The target was the Sporulation initiation factor Spo0A C-terminal domain-containing protein.

Target sequence: MSMMSIYQKIAEAHGVSAEEVKKDMQAAIDHAYKSKHKSGIEKAYLNSVPRKGEIPTPEEFIVYAVRQMKKDS

Starting nanobody, numbered sequentially along its chain: EVQLVESGGGVVQPGGSLRLSCVASRIDSGLDVIAWYRQTPGNQRDWLATILFGVIPLYADSVKGRFTVSRDNAKNTVYLQMNSLRPEDTALYYCRDYRQGYWGQGTLVTVSS

Folding the sequences together gives this model.
Amino acid sequence: MSMMSIYQKIAEAHGVSAEEVKKDMQAAIDHAYKSKHKSGIEKAYLNSVPRKGEIPTPEEFIVYAVRQMKKDS
Amino acid sequence: EVQLVESGGGVVQPGGSLRLSCVASRIDSGLDVIAWYRQTPGNQRDWLATILFGVIPLYADSVKGRFTVSRDNAKNTVYLQMNSLRPEDTALYYCRDYRQGYWGQGTLVTVSS
Repeated sequence: MSMMSIYQKIAEAHGVSAEEVKKDMQAAIDHAYKSKHKSGIEKAYLNSVPRKGEIPTPEEFIVYAVRQMKKDS
Repeated sequence: EVQLVESGGGVVQPGGSLRLSCVASRIDSGLDVIAWYRQTPGNQRDWLATILFGVIPLYADSVKGRFTVSRDNAKNTVYLQMNSLRPEDTALYYCRDYRQGYWGQGTLVTVSS
């Protein structure tokens, strides 16, 4: 399933545009990465997310999160 | 540091329903990765469902269509709605944010006639 499909599904459920969903998800990621109150465990997790820029895109974060959940199984 | 506490387990008959709760000590940035797992004795924990960003549900194939994960931001609570329960769903159920280094005590679900 593509990231656009994910955004569109959420957008339909919440009555907003897919672009607004993408923006809101990126804003949540930005906030977490810029937070000054991260624990060492949280900081290590966020630093491990593969990304091209300084802060990951929603796709980059979701791919990593899903991978980590499956490793815990 | 986030702490998550599971509740809502109990005994139900096959075909029944049960809703589990996962209460977080706080909601941070909305970036929490809250996942449900279950474990039977002598086996590894199985991932079941995850809610990302409070809005993106993901499910293991074994529970797709029967379980629904959701989040109530007003109550710092994630729910796992379990329908059409089967005896093989009997297990200890956990919720966890992967960024935490420990597991809670879990909540026991028993599905038996």

All structures and binding outcomes described here were predicted rather than measured.

## Candidate 1

Together, A35I, L52R, Y98D and R99P were predicted to weaken the starting nanobody's binding greatly. L52, Y98 and R99 had rested against target I62, Y45 and E42, respectively. The variant could not be placed reliably, though putting charges at two hydrophobic contacts and a proline in CDR3 offered plausible causes.

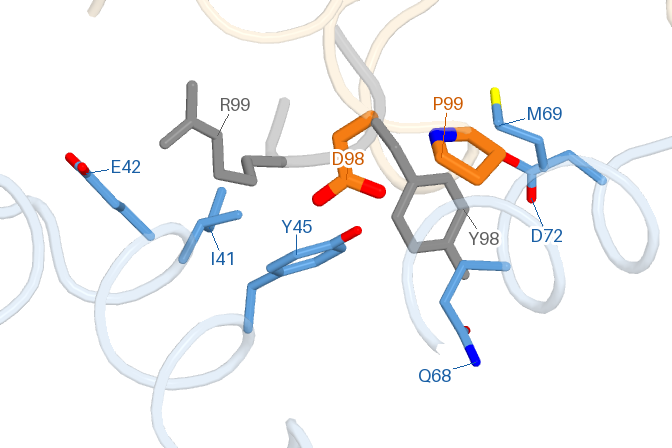
Y98D and R99P are overlaid on the earlier pose near target E42, Y45 and D72, with old side chains gray, new ones orange and target residues blue. In every panel, a dashed line is a polar contact in that particular model; the text follows the consensus of the predictions, so the two can differ.

## Candidate 2

Pairing L58M with Q100K gave a large predicted loss. L58 had only grazed target V66 and M69, and Q100 target I41. These marginal contacts did not explain the result, and no dependable pose emerged.

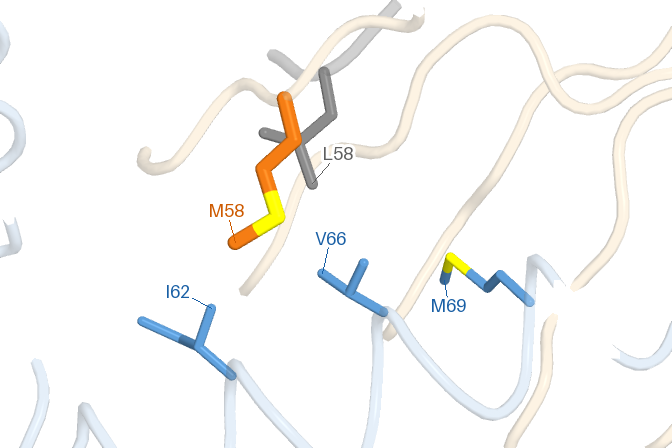
L58M is shown with target I62, V66 and M69.

## Candidate 3

V55Y and R99Y were expected to hurt. V55 had lain against target I10, and R99 against target E42. The aromatic rings may have been too bulky, although their placement was uncertain.

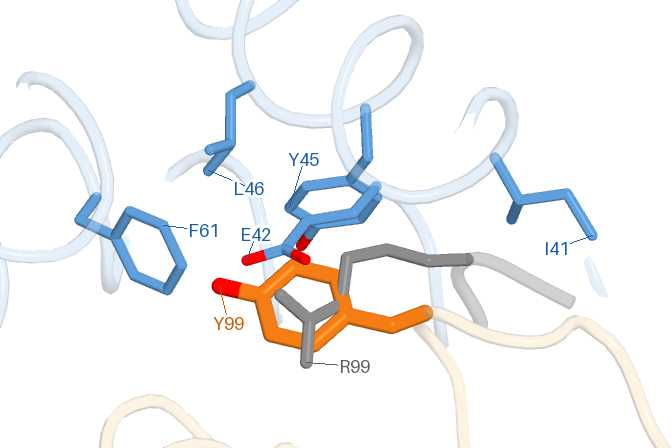
R99Y appears beside target E42, Y45 and F61.

## Candidate 4

For V55D with R99G, the predicted effect was strongly negative. No convincing complex was obtained, but aspartate would suit the nonpolar target I10 poorly, and glycine left no side chain to meet target E42.

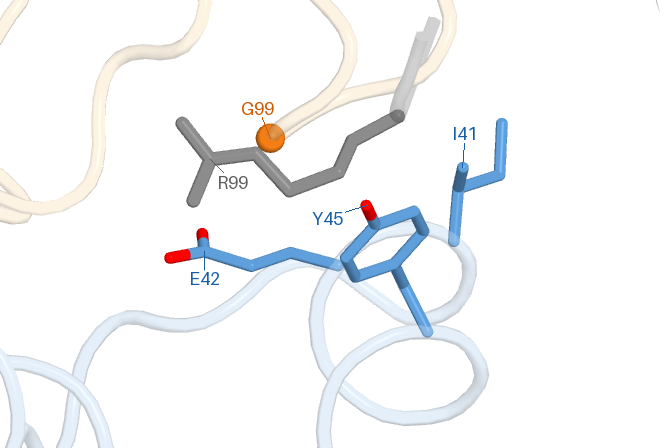
R99G is overlaid on the earlier pose near target I41, E42 and Y45.

## Candidate 5

L58D and Y98N were predicted to weaken binding. The pose was unresolved. Both replacements put small polar groups near greasy surfaces, possibly sacrificing Y98's contact with target Y45 and L58's light touch on target V66 and M69.

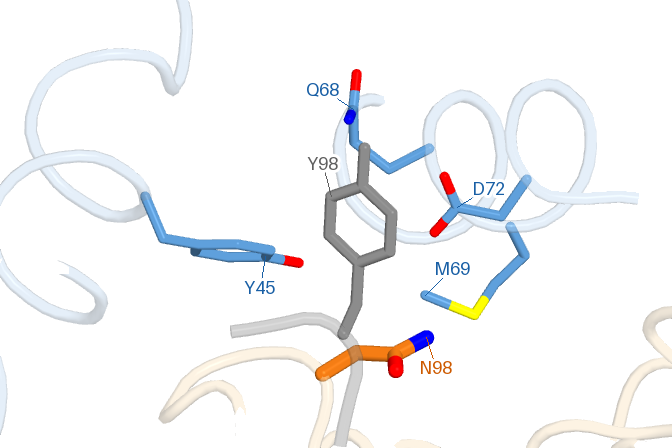
Y98N is shown among target Y45, Q68, M69 and D72.

## Candidate 6

L31N, I56V, P57K and R99L brought a predicted gain over the start, and all four were carried forward in the best design so far. In a shifted pose, L99 kept the arginine's contact with target E42, added a hydrogen bond between their backbones and reached target Y45, whose ring suits a nonpolar partner. The shorter V56 retained target I10 and M25 but lost I6, while K57 newly brushed target H14.

N31 gave up leucine's contacts with target I29, A32 and F61. Elsewhere, binder F53 reached target A32, and binder Y37 hydrogen-bonded to the backbone of target M69. No single replacement could be credited.

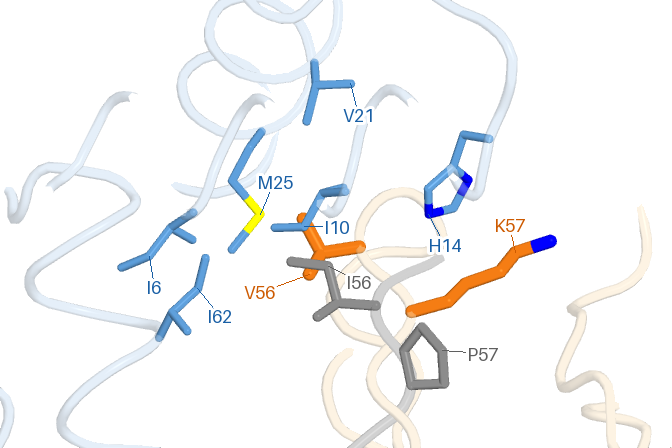
I56V and P57K appear with target I6, I10, H14 and M25.

## Candidate 7

Against this new baseline, S29F, L58M, Y98I and Q100R were expected to hurt considerably. Y98 had contacted target Y45, Q68 and M69 and hydrogen-bonded to target D72. Isoleucine, lacking both ring and hydroxyl, lay against target F61 and A65 in an altered pose. R100 lost glutamine's hydrogen bond to target S39, F29 found no steady partner, and M58 remained peripheral.

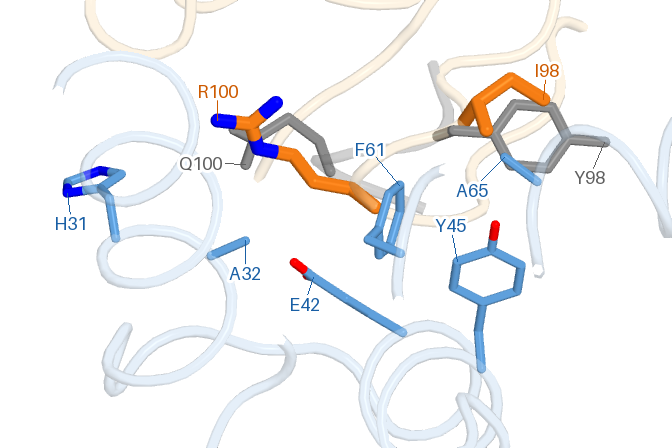
Y98I and Q100R are shown near target A32, E42, Y45 and F61, with the old binder overlaid on the new pose.

## Candidate 8

Combining T50E, L52R, F53L and L99Y produced a large predicted loss. L52 and F53 had covered a hydrophobic patch including target M25, I29, F61 and I62, while T50 met target M69. Without a reliable pose, burial of charge and loss of the F53 ring remained only likely explanations.

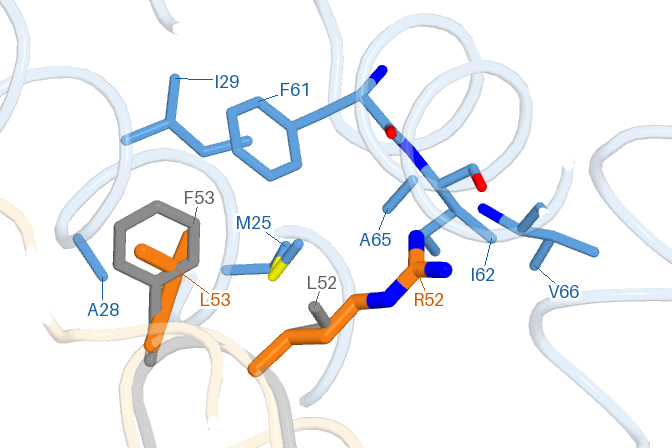
F53L and L52R are overlaid on the earlier pose near target M25, I29, F61 and I62.

## Candidate 9

L58M and Q100K, now made in candidate 6, were again predicted to weaken binding sharply. Q100 had hydrogen-bonded to target S39, and L58 had skimmed target I62 and V66. The variant had no trustworthy placement, leaving the cause unclear.

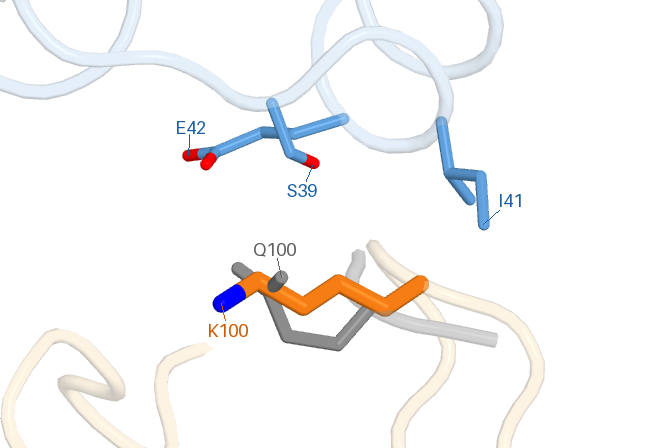
Q100K is overlaid on the earlier pose beside target S39, I41 and E42.

## Candidate 10

The predicted effect of Q100K with G101D was strongly negative. G101 had sat at the edge of target I41. Aspartate might have restricted the loop or been repelled by target E42, but the modelled complex was too uncertain to tell.

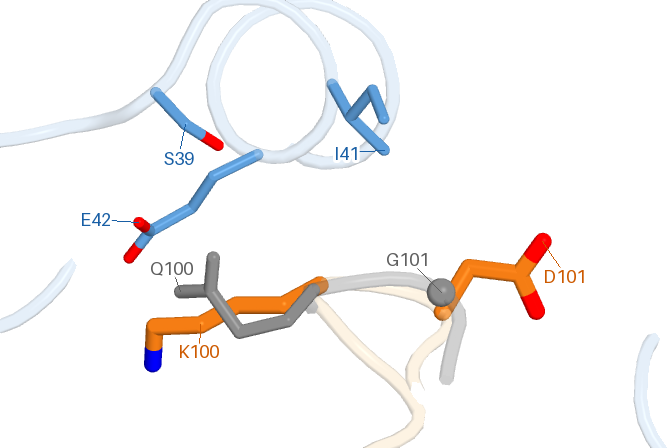
Q100K and G101D appear with target S39, I41 and E42.

## Candidate 11

T50A and Q100K were predicted to strengthen binding greatly, and both were kept in the best design so far. A50 preserved threonine's contact with target M69, whereas K100 lost the hydrogen bond to target S39 and merely grazed target I41. Binder N31 and L52 gained contacts with target A32 and F61, respectively, and binder W47 recovered a backbone hydrogen bond to target S73.

A smaller, nonpolar residue beside the methionine may have let the nanobody settle more closely. Q100K had accompanied three predicted losses, which suggested a role for T50A, but neither replacement was tried alone.

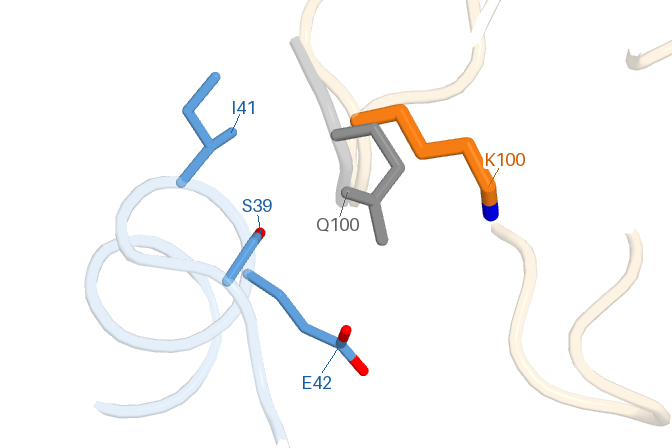
Q100K is shown beside target S39, I41 and E42.

## Candidate 12

N31L, K57E, Y98D and K100L were expected to hurt relative to candidate 11. L31 extended from target A32 onto A28, I29 and F61, and L100 met target E42. However, E57 lost target H14, and D98 kept only faint contacts with target Y45 and M69. These losses apparently outweighed the added packing.

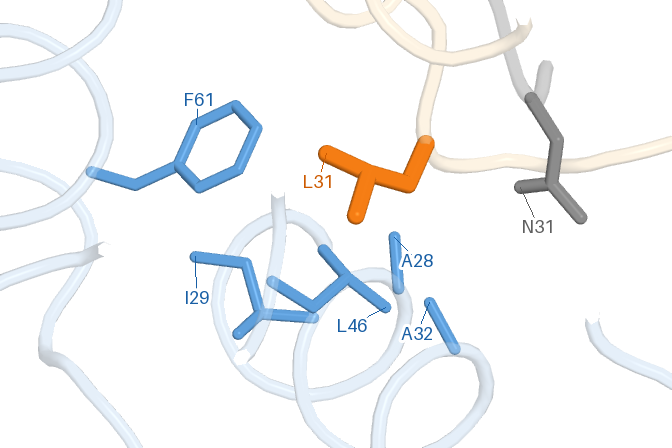
N31L appears near target A28, I29, A32 and F61, with the old binder overlaid on the new pose.

## Candidate 13

With K57F and G101F came a large predicted loss. F101 reached beyond target I41 to Y45, but F57 lost target H14, and binder L52 left target M25 and F61. Accommodating a ring in place of glycine may have driven the accompanying shift in pose.

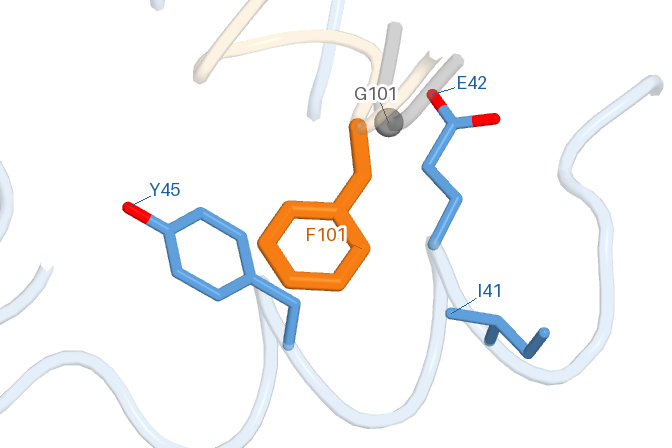
G101F is shown near target I41, E42 and Y45, with the old binder overlaid on the new pose.

## Candidate 14

S29N, F53E, V55T and L58V were predicted to weaken binding severely. F53 had nestled among target M25, A28, I29, A32 and F61, with V55 against target D24 and M25. A carboxylate in such hydrophobic surroundings was the most obvious liability, though no reliable pose supported this inference.

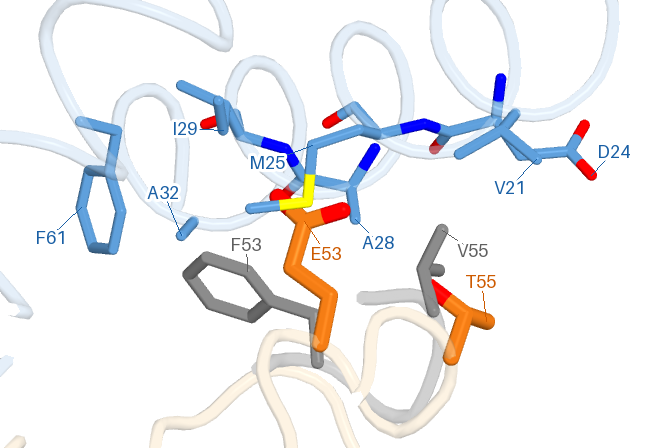
F53E and V55T are overlaid on the earlier pose near target D24, M25, I29 and F61.

## Candidate 15

F53I and L99I were expected to hurt substantially. I99 still met target E42 and Y45, but I53 lost target A28 and A32 while gaining I62, and binder L52 lost target M25 and F61. Hydrophobicity alone seemed insufficient, perhaps because a branched side chain could not span the patch as a flat ring did.

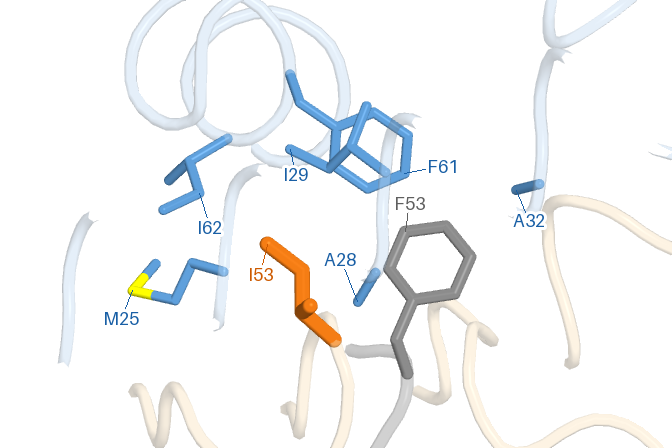
F53I appears among target M25, A28, I29, A32, F61 and I62.

## Candidate 16

K57R and R96P left predicted binding essentially unchanged and were not adopted. Position 57 exchanged packing against target H14 for a backbone hydrogen bond to it, while P96 lost arginine's salt bridge with target D72. Either that bridge contributed little or the other replacement compensated.

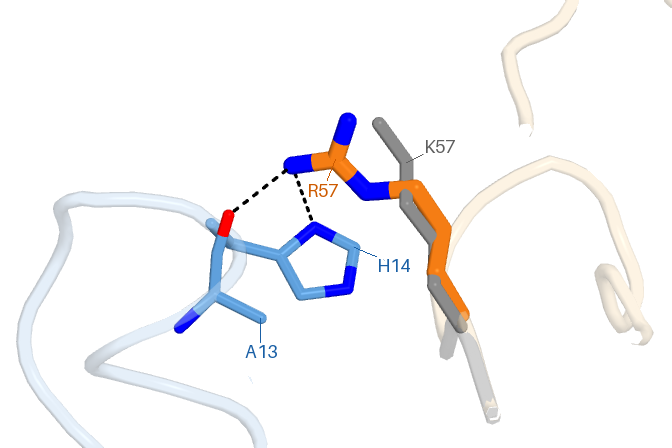
K57R is shown with target A13 and H14.

## Candidate 17

V33A with L99V had a strongly negative predicted effect. A33 still touched target F61, but V99 left target E42 and Y45 for F61 as the nanobody shifted. The shorter side chains may have been unable to support the earlier arrangement.

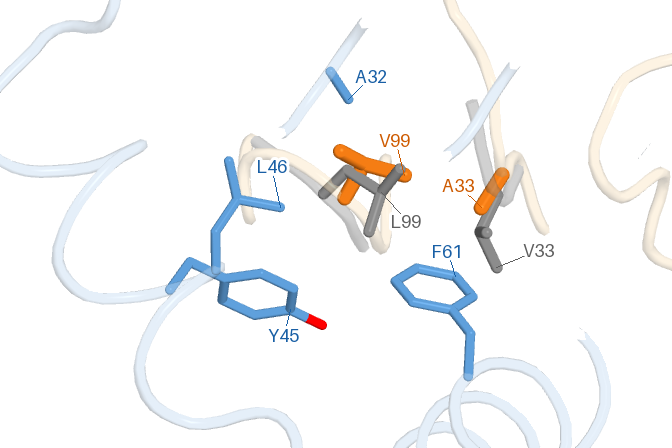
L99V and V33A appear near target A32, Y45 and F61, with the old binder overlaid on the new pose.

## The final design and the target's preferences

Candidate 11 was the best overall, with a large predicted gain over the start. It carried L31N, T50A, I56V, P57K, R99L and Q100K.

Final sequence: EVQLVESGGGVVQPGGSLRLSCVASRIDSGNDVIAWYRQTPGNQRDWLAAILFGVVKLYADSVKGRFTVSRDNAKNTVYLQMNSLRPEDTALYYCRDYLKGYWGQGTLVTVSS

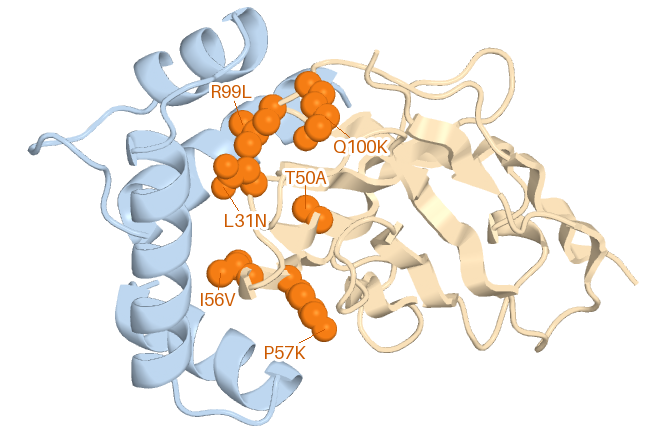
The final complex is shown with the target pale blue, the binder pale orange and side chains differing from the start as orange spheres.

Because replacements always came in groups, preferences at individual positions remained inferences. The predictions favored a hydrophobic CDR2, with aromatic F53 and aliphatic L52, V55 and V56 covering the target helices around I10, M25, F61 and I62. Target M69 was met by the binder's small A35 and A50 and its framework aromatics Y37 and W47. In CDR3, they favored Y98, whose ring and hydroxyl suited the surface from target Y45 to D72, and leucine at 99 against target E42 and Y45. Either lysine or arginine at binder position 57 maintained contact with target H14.

The predictions argued against charges at binder positions 50, 52, 53 and 55, removal of the rings at 53 and 98, and larger residues at 101. Every candidate that replaced binder L58 also showed a predicted loss, although its sparse contacts did not explain why.